# Mutating an antibody Fv against the RimO TRAM domain

The target is the TRAM domain of ribosomal protein uS12 methylthiotransferase RimO from Protochlamydia amoebophila.

Target sequence: KKMIGKKIAVVVEGYHPETELLMIGRHTGQCPDIDGQVLINDGRKVKAFGEIYTVEITDVADYDLVGHVI

Starting Fv, numbered sequentially along each chain: VH: QVQLVQSGGEVKKPGASVKVSCKASGYTDDGSYTSWVRQAPGQGLEWMGWIFDYIPHAKYAQKVQGRVSMTIDTHTSTANMELRSLRSDDTAVYYCAKSDLGIFTLSDEEDSYVWGQGTTVTVSS VL: DVVMTQSPLSLPVTLGQPASISCRSSQSLLNVLGKYLLSWFQQRPGQSPRRLIYKASNRASGVPDRFSGSGSGTDFTLKISRVEAEDVGVYYCMQDVKSSFTFGGGTKVEIK

Predicted structure:
Amino acid sequence: KKMIGKKIAVVVEGYHPETELLMIGRHTGQCPDIDGQVLINDGRKVKAFGEIYTVEITDVADYDLVGHVI
Amino acid sequence: QVQLVQSGGEVKKPGASVKVSCKASGYTDDGSYTSWVRQAPGQGLEWMGWIFDYIPHAKYAQKVQGRVSMTIDTHTSTANMELRSLRSDDTAVYYCAKSDLGIFTLSDEEDSYVWGQGTTVTVSS
Amino acid sequence: DVVMTQSPLSLPVTLGQPASISCRSSQSLLNVLGKYLLSWFQQRPGQSPRRLIYKASNRASGVPDRFSGSGSGTDFTLKISRVEAEDVGVYYCMQDVKSSFTFGGGTKVEIK
């Protein structure tokens, strides 16, 4: 909620286990209020897993942040 | 806007392979998903699989698993679908489909689902 | 795989009258993002399919407002408020909540 609109650094780790049309990542340890995954609903700019991307947060799904790589 | 142009129709014998190509225009350098869908004469649409181009990963329908390979050449913006060990019931029109924004299912942005013109593959002895 | 069942299989309609097409899935189409991932496609005779509705109720760009989608869970409906001659064709629902997509069997709309 308060994170919506923020741009954070995320390590994009792989595809979501339930659907390969989502990617998942973890923020780089700077969000003590958020321990969940970052769900990537638009990974068009992701060229390799294990790399850091800037993600703009657009929503929250249960306990996870949702956003797209910019 | 994205336009998809597919390779021409083909006639094949049982046991052969076919390769259908799908060239996209209007690409950005963003990755995209390309789906392949076929339609046997007088039948409905059947999804065959999709491929994501920059981290090449493909998912295939169970009915064709083991006989299909999907690739994409990002240099030429061309997706390819190869179906091997052809049978008469593989006779169909084969379509490629792609989002005009590169991601077609879960993005926050609206996209159009763009389809190629179809490629007729006839498998007969 | 998620099984998609459409009804009716054939739908003769009178010009100017409404039409309603049902699609039922074997499991919920709600995804981890809280969206119903159900699309409707139209295939006019001799043409490639085109998408009419995405995420159950959103009309795709360029689709006339006489088309609307509704539904939740496992039950979804496509409605045409006033059928026109150009609406003849076969309509398919498709789920993409799983990365293995499935289509319904299709509903043929024709003018009687």

Every structure and binding effect here is a computational prediction, not a measurement.

## Round 1: H:Y33W and H:S107A

Once H:Y33W and H:S107A are made, the binder is predicted to grip about as tightly as the incumbent, the best design so far. (H: and L: mark the binder's heavy and light chains; unprefixed residues are the target's.) H:A107 in CDR-H3 gains a backbone hydrogen bond with N41, but H:W33 in CDR-H1 gives up the tyrosine's contact with L21. These may cancel, and neither mutation is kept.

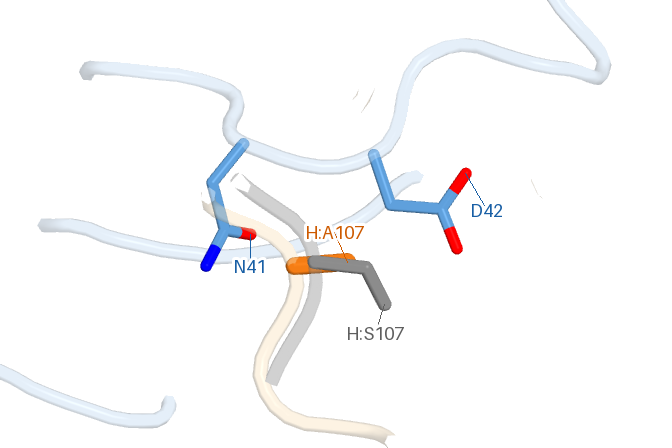
H:S107A near N41 and D42, with the old side chain gray, the new one orange and target residues blue. Here and below, any dashes link polar atoms that lie close in one sampled model; the text counts only contacts that most of the models share.

## Round 2: H:I55G, H:L101D and L:F101N

The variant with H:I55G, H:L101D and L:F101N is predicted to bind more loosely than the incumbent. No reliable pose emerges, so only the old contacts offer clues. H:I55 in CDR-H2 lies against V46, K47, A48 and F49, H:L101 against R44, and L:F101 against L21. Stripping nonpolar surface from all these places plausibly explains the loss.

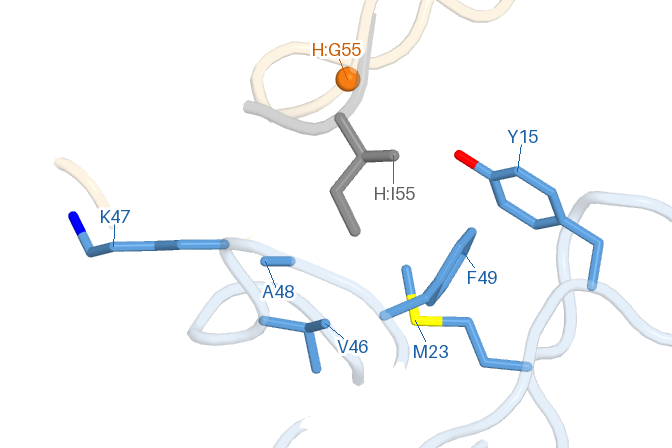
H:I55G laid onto the incumbent's pose, near Y15, V46 and F49.

## Round 3: H:T105R, H:L106Y and L:F101L

In the model, H:T105R, H:L106Y and L:F101L neither help nor hurt binding. Position H:105 has no lasting contact before or after, and H:Y106 only grazes N41. L:L101 in CDR-L3 loses the phenylalanine's contact with L21, which seems dispensable in this combination.

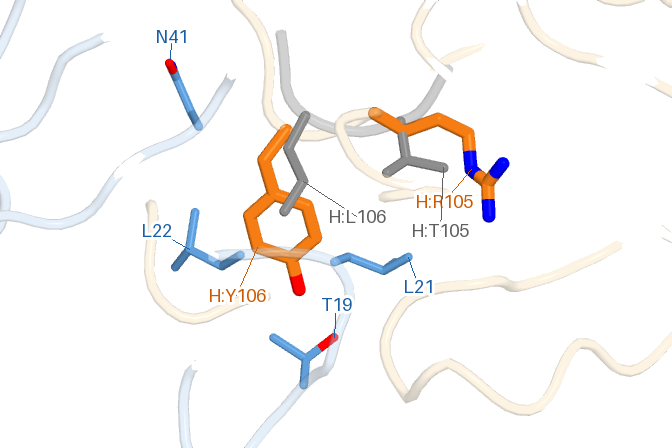
H:L106Y and H:T105R near L21, L22 and N41.

## Round 4: H:Y54G, H:I55L and L:S99L

The expectation is that H:Y54G, H:I55L and L:S99L weaken binding. The complex cannot be placed with confidence. Leucine lacks the hydroxyl with which L:S99 could bond to E20, glycine removes a ring near R44 and V46, and H:55 changes shape. Any of these could be responsible.

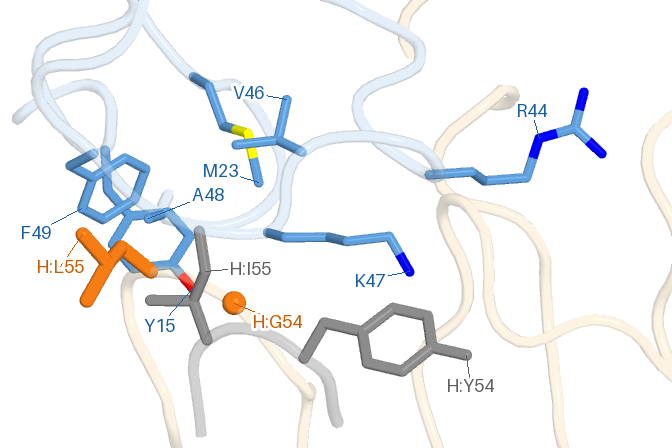
H:I55L and H:Y54G laid onto the incumbent's pose, near R44, V46 and F49.

## Round 5: H:W50Y, H:L101K and H:S107M

H:W50Y, H:L101K and H:S107M leave predicted affinity as it is. H:Y50 in CDR-H2 keeps the contact with L21 and adds a hydrogen bond to E20, while H:M107 reaches D42. However, H:K101 only brushes R44, where leucine rested firmly, perhaps offsetting those gains.

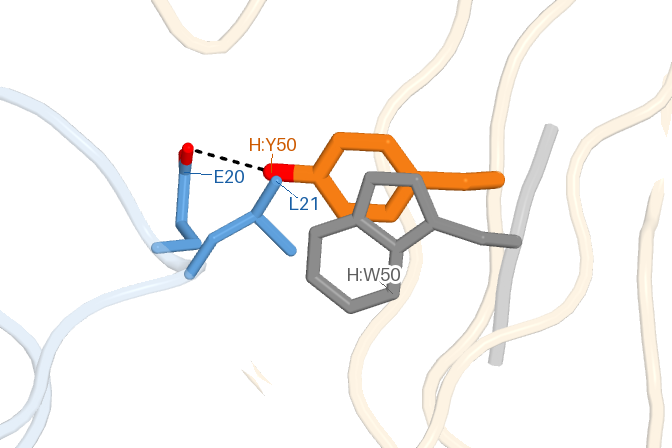
H:W50Y beside E20 and L21.

## Round 6: H:F52M and H:Y54R

For predicted binding, H:F52M and H:Y54R put the design on par with the incumbent. Flexible H:M52 reaches L21, and H:R54 bonds to the R44 backbone while lying along V46 and K47. That also brings its positive charge close to K47, which may erase the benefit.

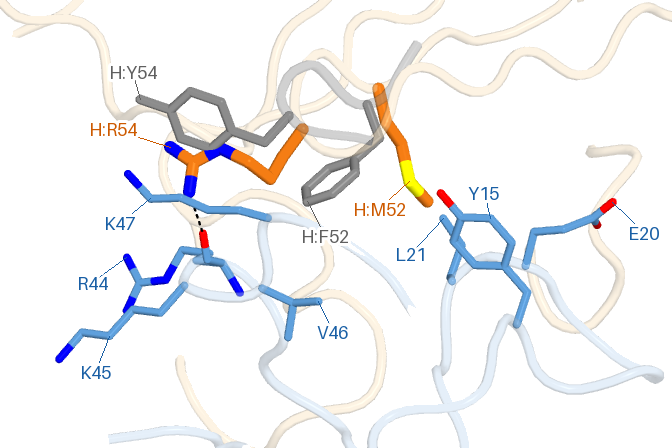
H:Y54R and H:F52M near L21, R44, V46 and K47.

## Round 7: H:Y33V, H:D108Y, L:L33Y and L:F101W

With H:Y33V, H:D108Y, L:L33Y and L:F101W in place, the binder is expected to hold the target more loosely. No trustworthy pose is found. In the incumbent, L:L33 of CDR-L1 nestles among L22, L39 and V66, a greasy patch that tyrosine may fit poorly. H:Y33 and L:F101 both touch L21, so their replacements are suspects too.

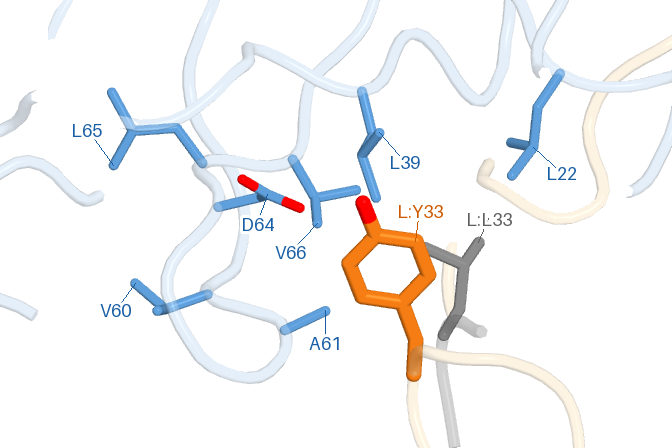
L:L33Y laid onto the incumbent's pose, near L22, L39 and V66.

## Round 8: H:L106V and H:S107R

The variant with H:L106V and H:S107R is predicted to be indistinguishable from the incumbent. H:V106 settles against L22 and N41, and H:R107 forms a salt bridge with D42. But the arginine also nears positive R44, and H:K59 loses its salt bridge to E20. New contacts need not add up to a net gain.

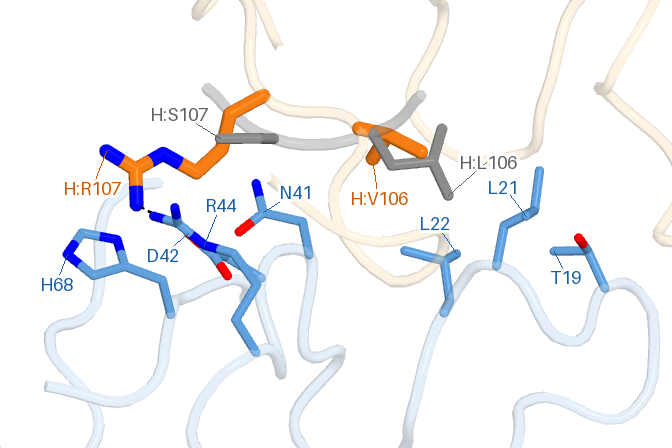
H:L106V and H:S107R near L22, N41, D42 and R44.

## Round 9: H:L101N, H:I103L, H:S107K and L:S99D

Together, H:L101N, H:I103L, H:S107K and L:S99D neither raise nor lower computed affinity. H:K107 repeats the arginine's compromise between D42 and R44. L:D99 bonds to T19 and the E20 backbone but sits near E20's negative charge. H:N101 loses touch with R44, and H:L103 only skims L21.

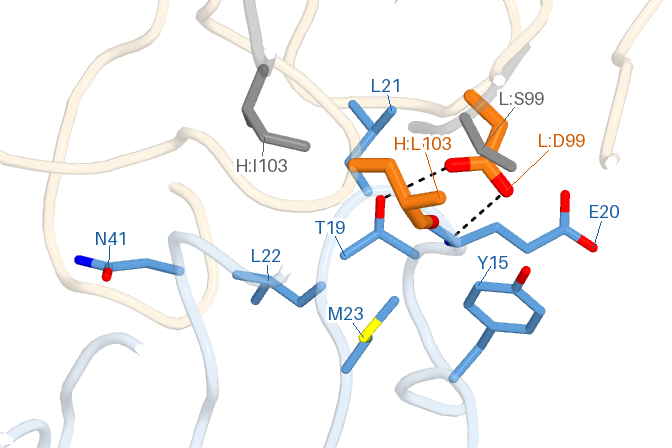
L:S99D and H:I103L near T19, E20 and L21.

## Round 10: H:D30E and H:S107H

The prediction is that H:D30E and H:S107H leave binding unchanged. The longer H:E30 in CDR-H1 forms a salt bridge with R44 and touches K45, while H:H107 hardly meets the target. Exposed salt bridges often yield little because water competes for both partners, which may apply here.

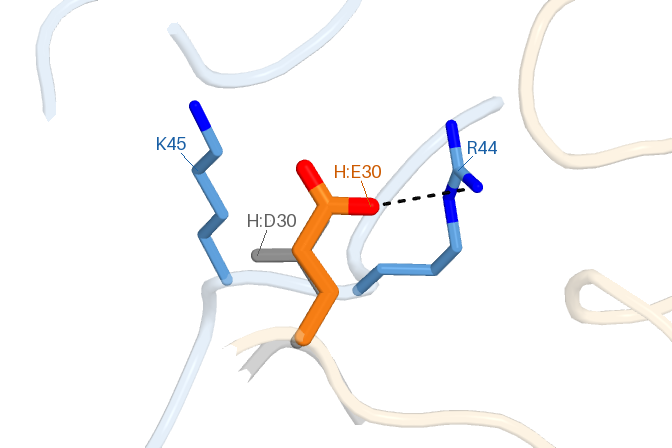
H:D30E beside R44 and K45.

## Round 11: H:G102P, H:I103L, L:L33A and L:D96N

H:G102P, H:I103L, L:L33A and L:D96N weaken modelled affinity. The pose is too uncertain to interpret. Of the original residues, only L:L33 makes substantial contact, so shrinking it away from L22, L39 and V66 is a plausible cause. Proline could also distort CDR-H3. The starting design remains the incumbent.

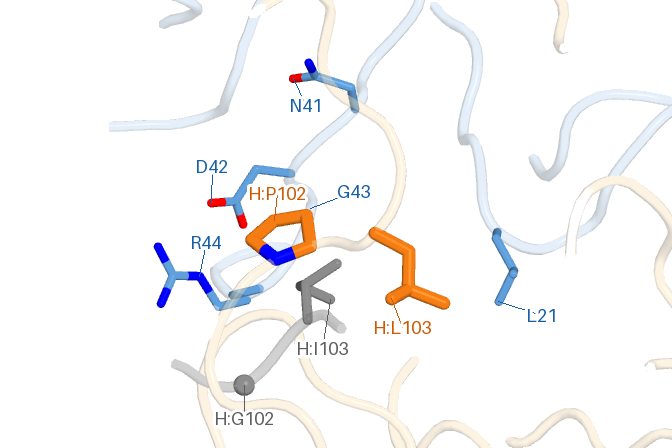
H:I103L and H:G102P laid onto the incumbent's pose, near L21, N41 and R44.

## Round 12: H:I55F and L:V97A

H:I55F and L:V97A make the design far superior to the incumbent in predicted binding. H:F55 gives up the isoleucine's backbone bond to Y15 and its contacts with K47 and A48, and sits among Y15, M23, V46 and F49. An aromatic ring plausibly fills this hydrophobic site better than isoleucine, leucine or glycine.

Position L:97 stays at the margin, but the mutations are not tested apart and the pose shifts. H:L101 now meets L21, H:F104 bonds to N41 through the backbone, and L:V32 reaches L39, while L:L33 leaves L22. Both mutations carry forward in the new incumbent.

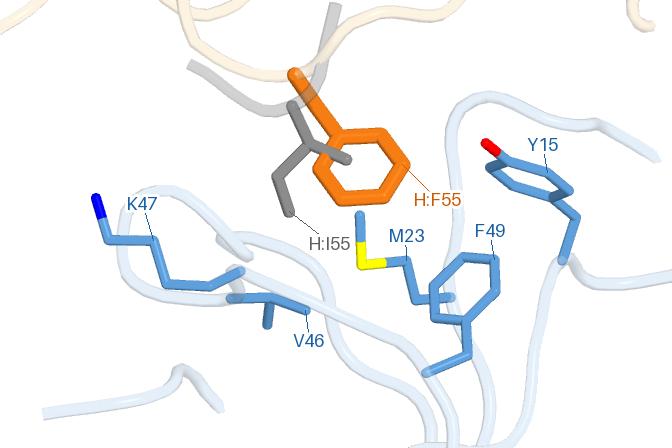
H:I55F among Y15, M23, V46 and F49, with the old binder laid onto the new pose.

## Round 13: H:F52L, H:G102K and H:L106P

After H:F52L, H:G102K and H:L106P, the binder is predicted to grip more tightly than the incumbent. H:L52 preserves the contact that phenylalanine makes with L21 in the shifted pose, and H:K102 has no steady partner. H:P106 rests on A61 as well as D59, and may stiffen CDR-H3 usefully. New hydrogen bonds link H:G31 to D42, H:H57 to E20 and L:S99 to E18, although the salt bridge from H:K59 to E20 goes. The set is kept and shares the credit.

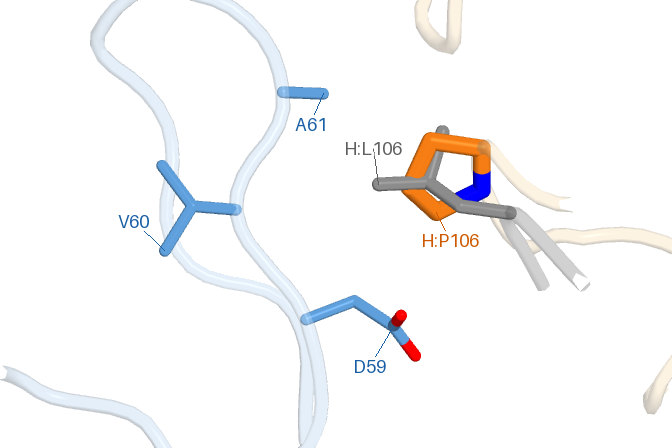
H:L106P beside D59, V60 and A61.

## Round 14: H:Y54D and H:T105D

H:Y54D with H:T105D is expected to give a looser complex than the incumbent. H:D54 still touches R44, without a salt bridge, and loses the ring's contact with G43. H:D105 places a negative charge near D59, where repulsion is likely. The bond from H:G31 to D42 also disappears.

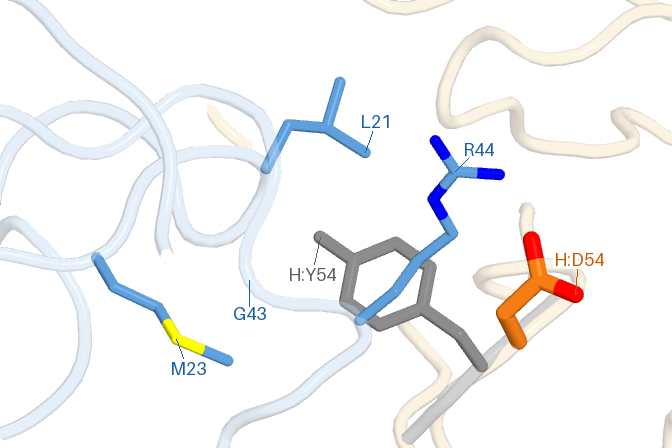
H:Y54D near G43 and R44.

## Round 15: H:D29P, H:Y33L, H:F104W and L:K98S

Modelled together, H:D29P, H:Y33L, H:F104W and L:K98S hurt binding badly. H:L33, H:W104 and L:S98 keep their predecessors' contacts. H:P29 loses a backbone bond to R44, though H:D30 gains one. H:G31 also parts from D42, and H:L101 from L21 and N41. Proline may disturb CDR-H1, or tryptophan may crowd its neighbors, but the contacts do not fully explain so large a drop.

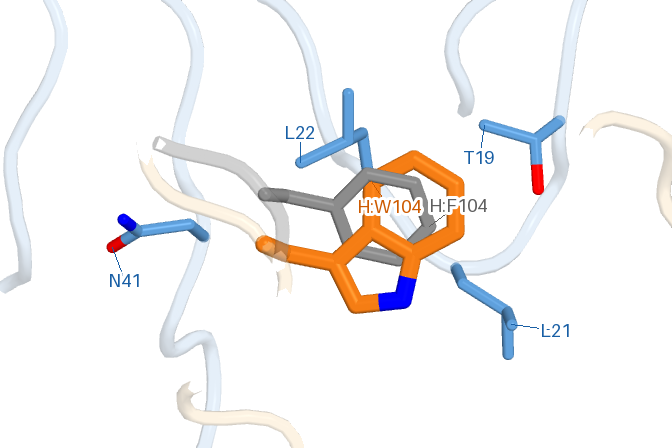
H:F104W against T19, L21, L22 and N41.

## Round 16: H:W50H, H:Y54P and L:F101Y

The calculation suggests that H:W50H, H:Y54P and L:F101Y greatly weaken binding. H:H50 gains a hydrogen bond to E20 and L:Y101 one to T19, but H:H57 and L:S99 lose theirs to E20. H:P54 gives up G43, and L:L33 leaves L39. Proline may reshape CDR-H2, and more polar rings may suit L21 less well.

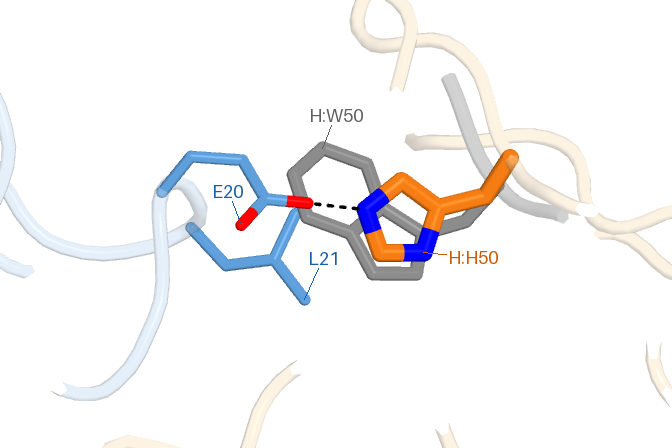
H:W50H beside E20 and L21.

## Round 17: H:G31S, H:L52V, H:L101D and L:L33G

H:G31S, H:L52V, H:L101D and L:L33G sharply reduce predicted affinity. The shorter H:V52 scarcely reaches L21, H:D101 abandons L21 and N41, and L:G33 loses L39. H:S31 moves its backbone bond from D42 to R44. With H:F104 also leaving L21, lost hydrophobic contact is the likeliest explanation.

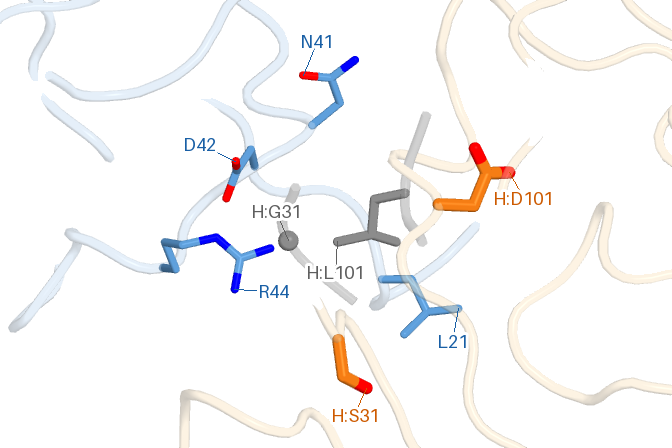
H:L101D and H:G31S near L21, N41, D42 and R44.

## Round 18: H:G31A, H:Y33F, H:I103R and L:L30K

In predicted binding, H:G31A, H:Y33F, H:I103R and L:L30K make the design superior to the incumbent. H:A31 trades a backbone bond for close contact with D42 and R44. H:F33 stays against L21 without a hydroxyl, which may suit that nonpolar neighbor, although H:L101 leaves L21. H:R103 makes no stable contact and L:K30 only grazes E18, so any contribution from them may be longer-range attraction to acidic residues. All are kept, with no single cause isolated.

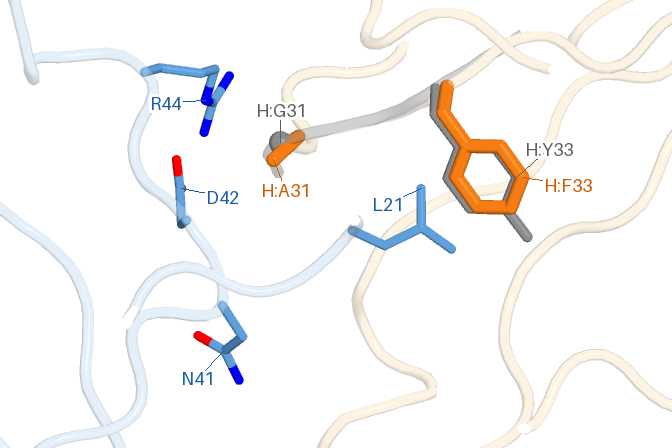
H:G31A and H:Y33F near L21, D42 and R44.

## The final design

The overall best combines the mutations of rounds 12, 13 and 18. It has a confidently modelled interface and is predicted to bind far better than the start.

Final sequence: VH: QVQLVQSGGEVKKPGASVKVSCKASGYTDDASFTSWVRQAPGQGLEWMGWILDYFPHAKYAQKVQGRVSMTIDTHTSTANMELRSLRSDDTAVYYCAKSDLKRFTPSDEEDSYVWGQGTTVTVSS VL: DVVMTQSPLSLPVTLGQPASISCRSSQSLKNVLGKYLLSWFQQRPGQSPRRLIYKASNRASGVPDRFSGSGSGTDFTLKISRVEAEDVGVYYCMQDAKSSFTFGGGTKVEIK

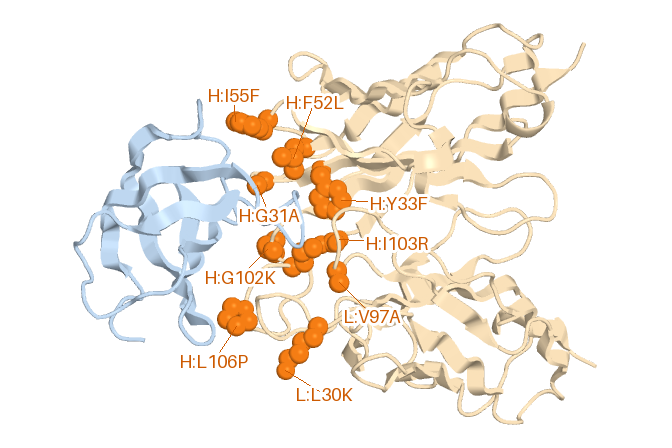
The final complex, with the target pale blue, the binder pale orange and side chains that differ from the start as orange spheres.

## What this target wants from a binder

Above all, the predictions favor nonpolar side chains that fit the target's hydrophobic patches. Phenylalanine at H:55, among Y15, M23, V46 and F49, accompanies the largest predicted gain. L21 is surrounded by H:F33, H:W50, H:L52, H:F104 and L:F101. L:V32 and L:L33 cover L39, while H:P106 rests on D59.

Around these, the models favor a small H:A31 and an aromatic H:Y54 near R44, with H:L101 against N41. Polar anchors come from H:D29 to R44, H:H57 to E20, L:K98 to E18, the L:S99 backbone to E18, and the H:F104 backbone to N41.

The predictions argue against replacing L:L33, putting aspartate at H:101 or at H:105 near D59, and putting proline at H:29, H:54 or H:102. Each warning comes from combined mutations, so it is tentative. Extra salt bridges from H:30 or H:107 bring no predicted gain in the starting pose.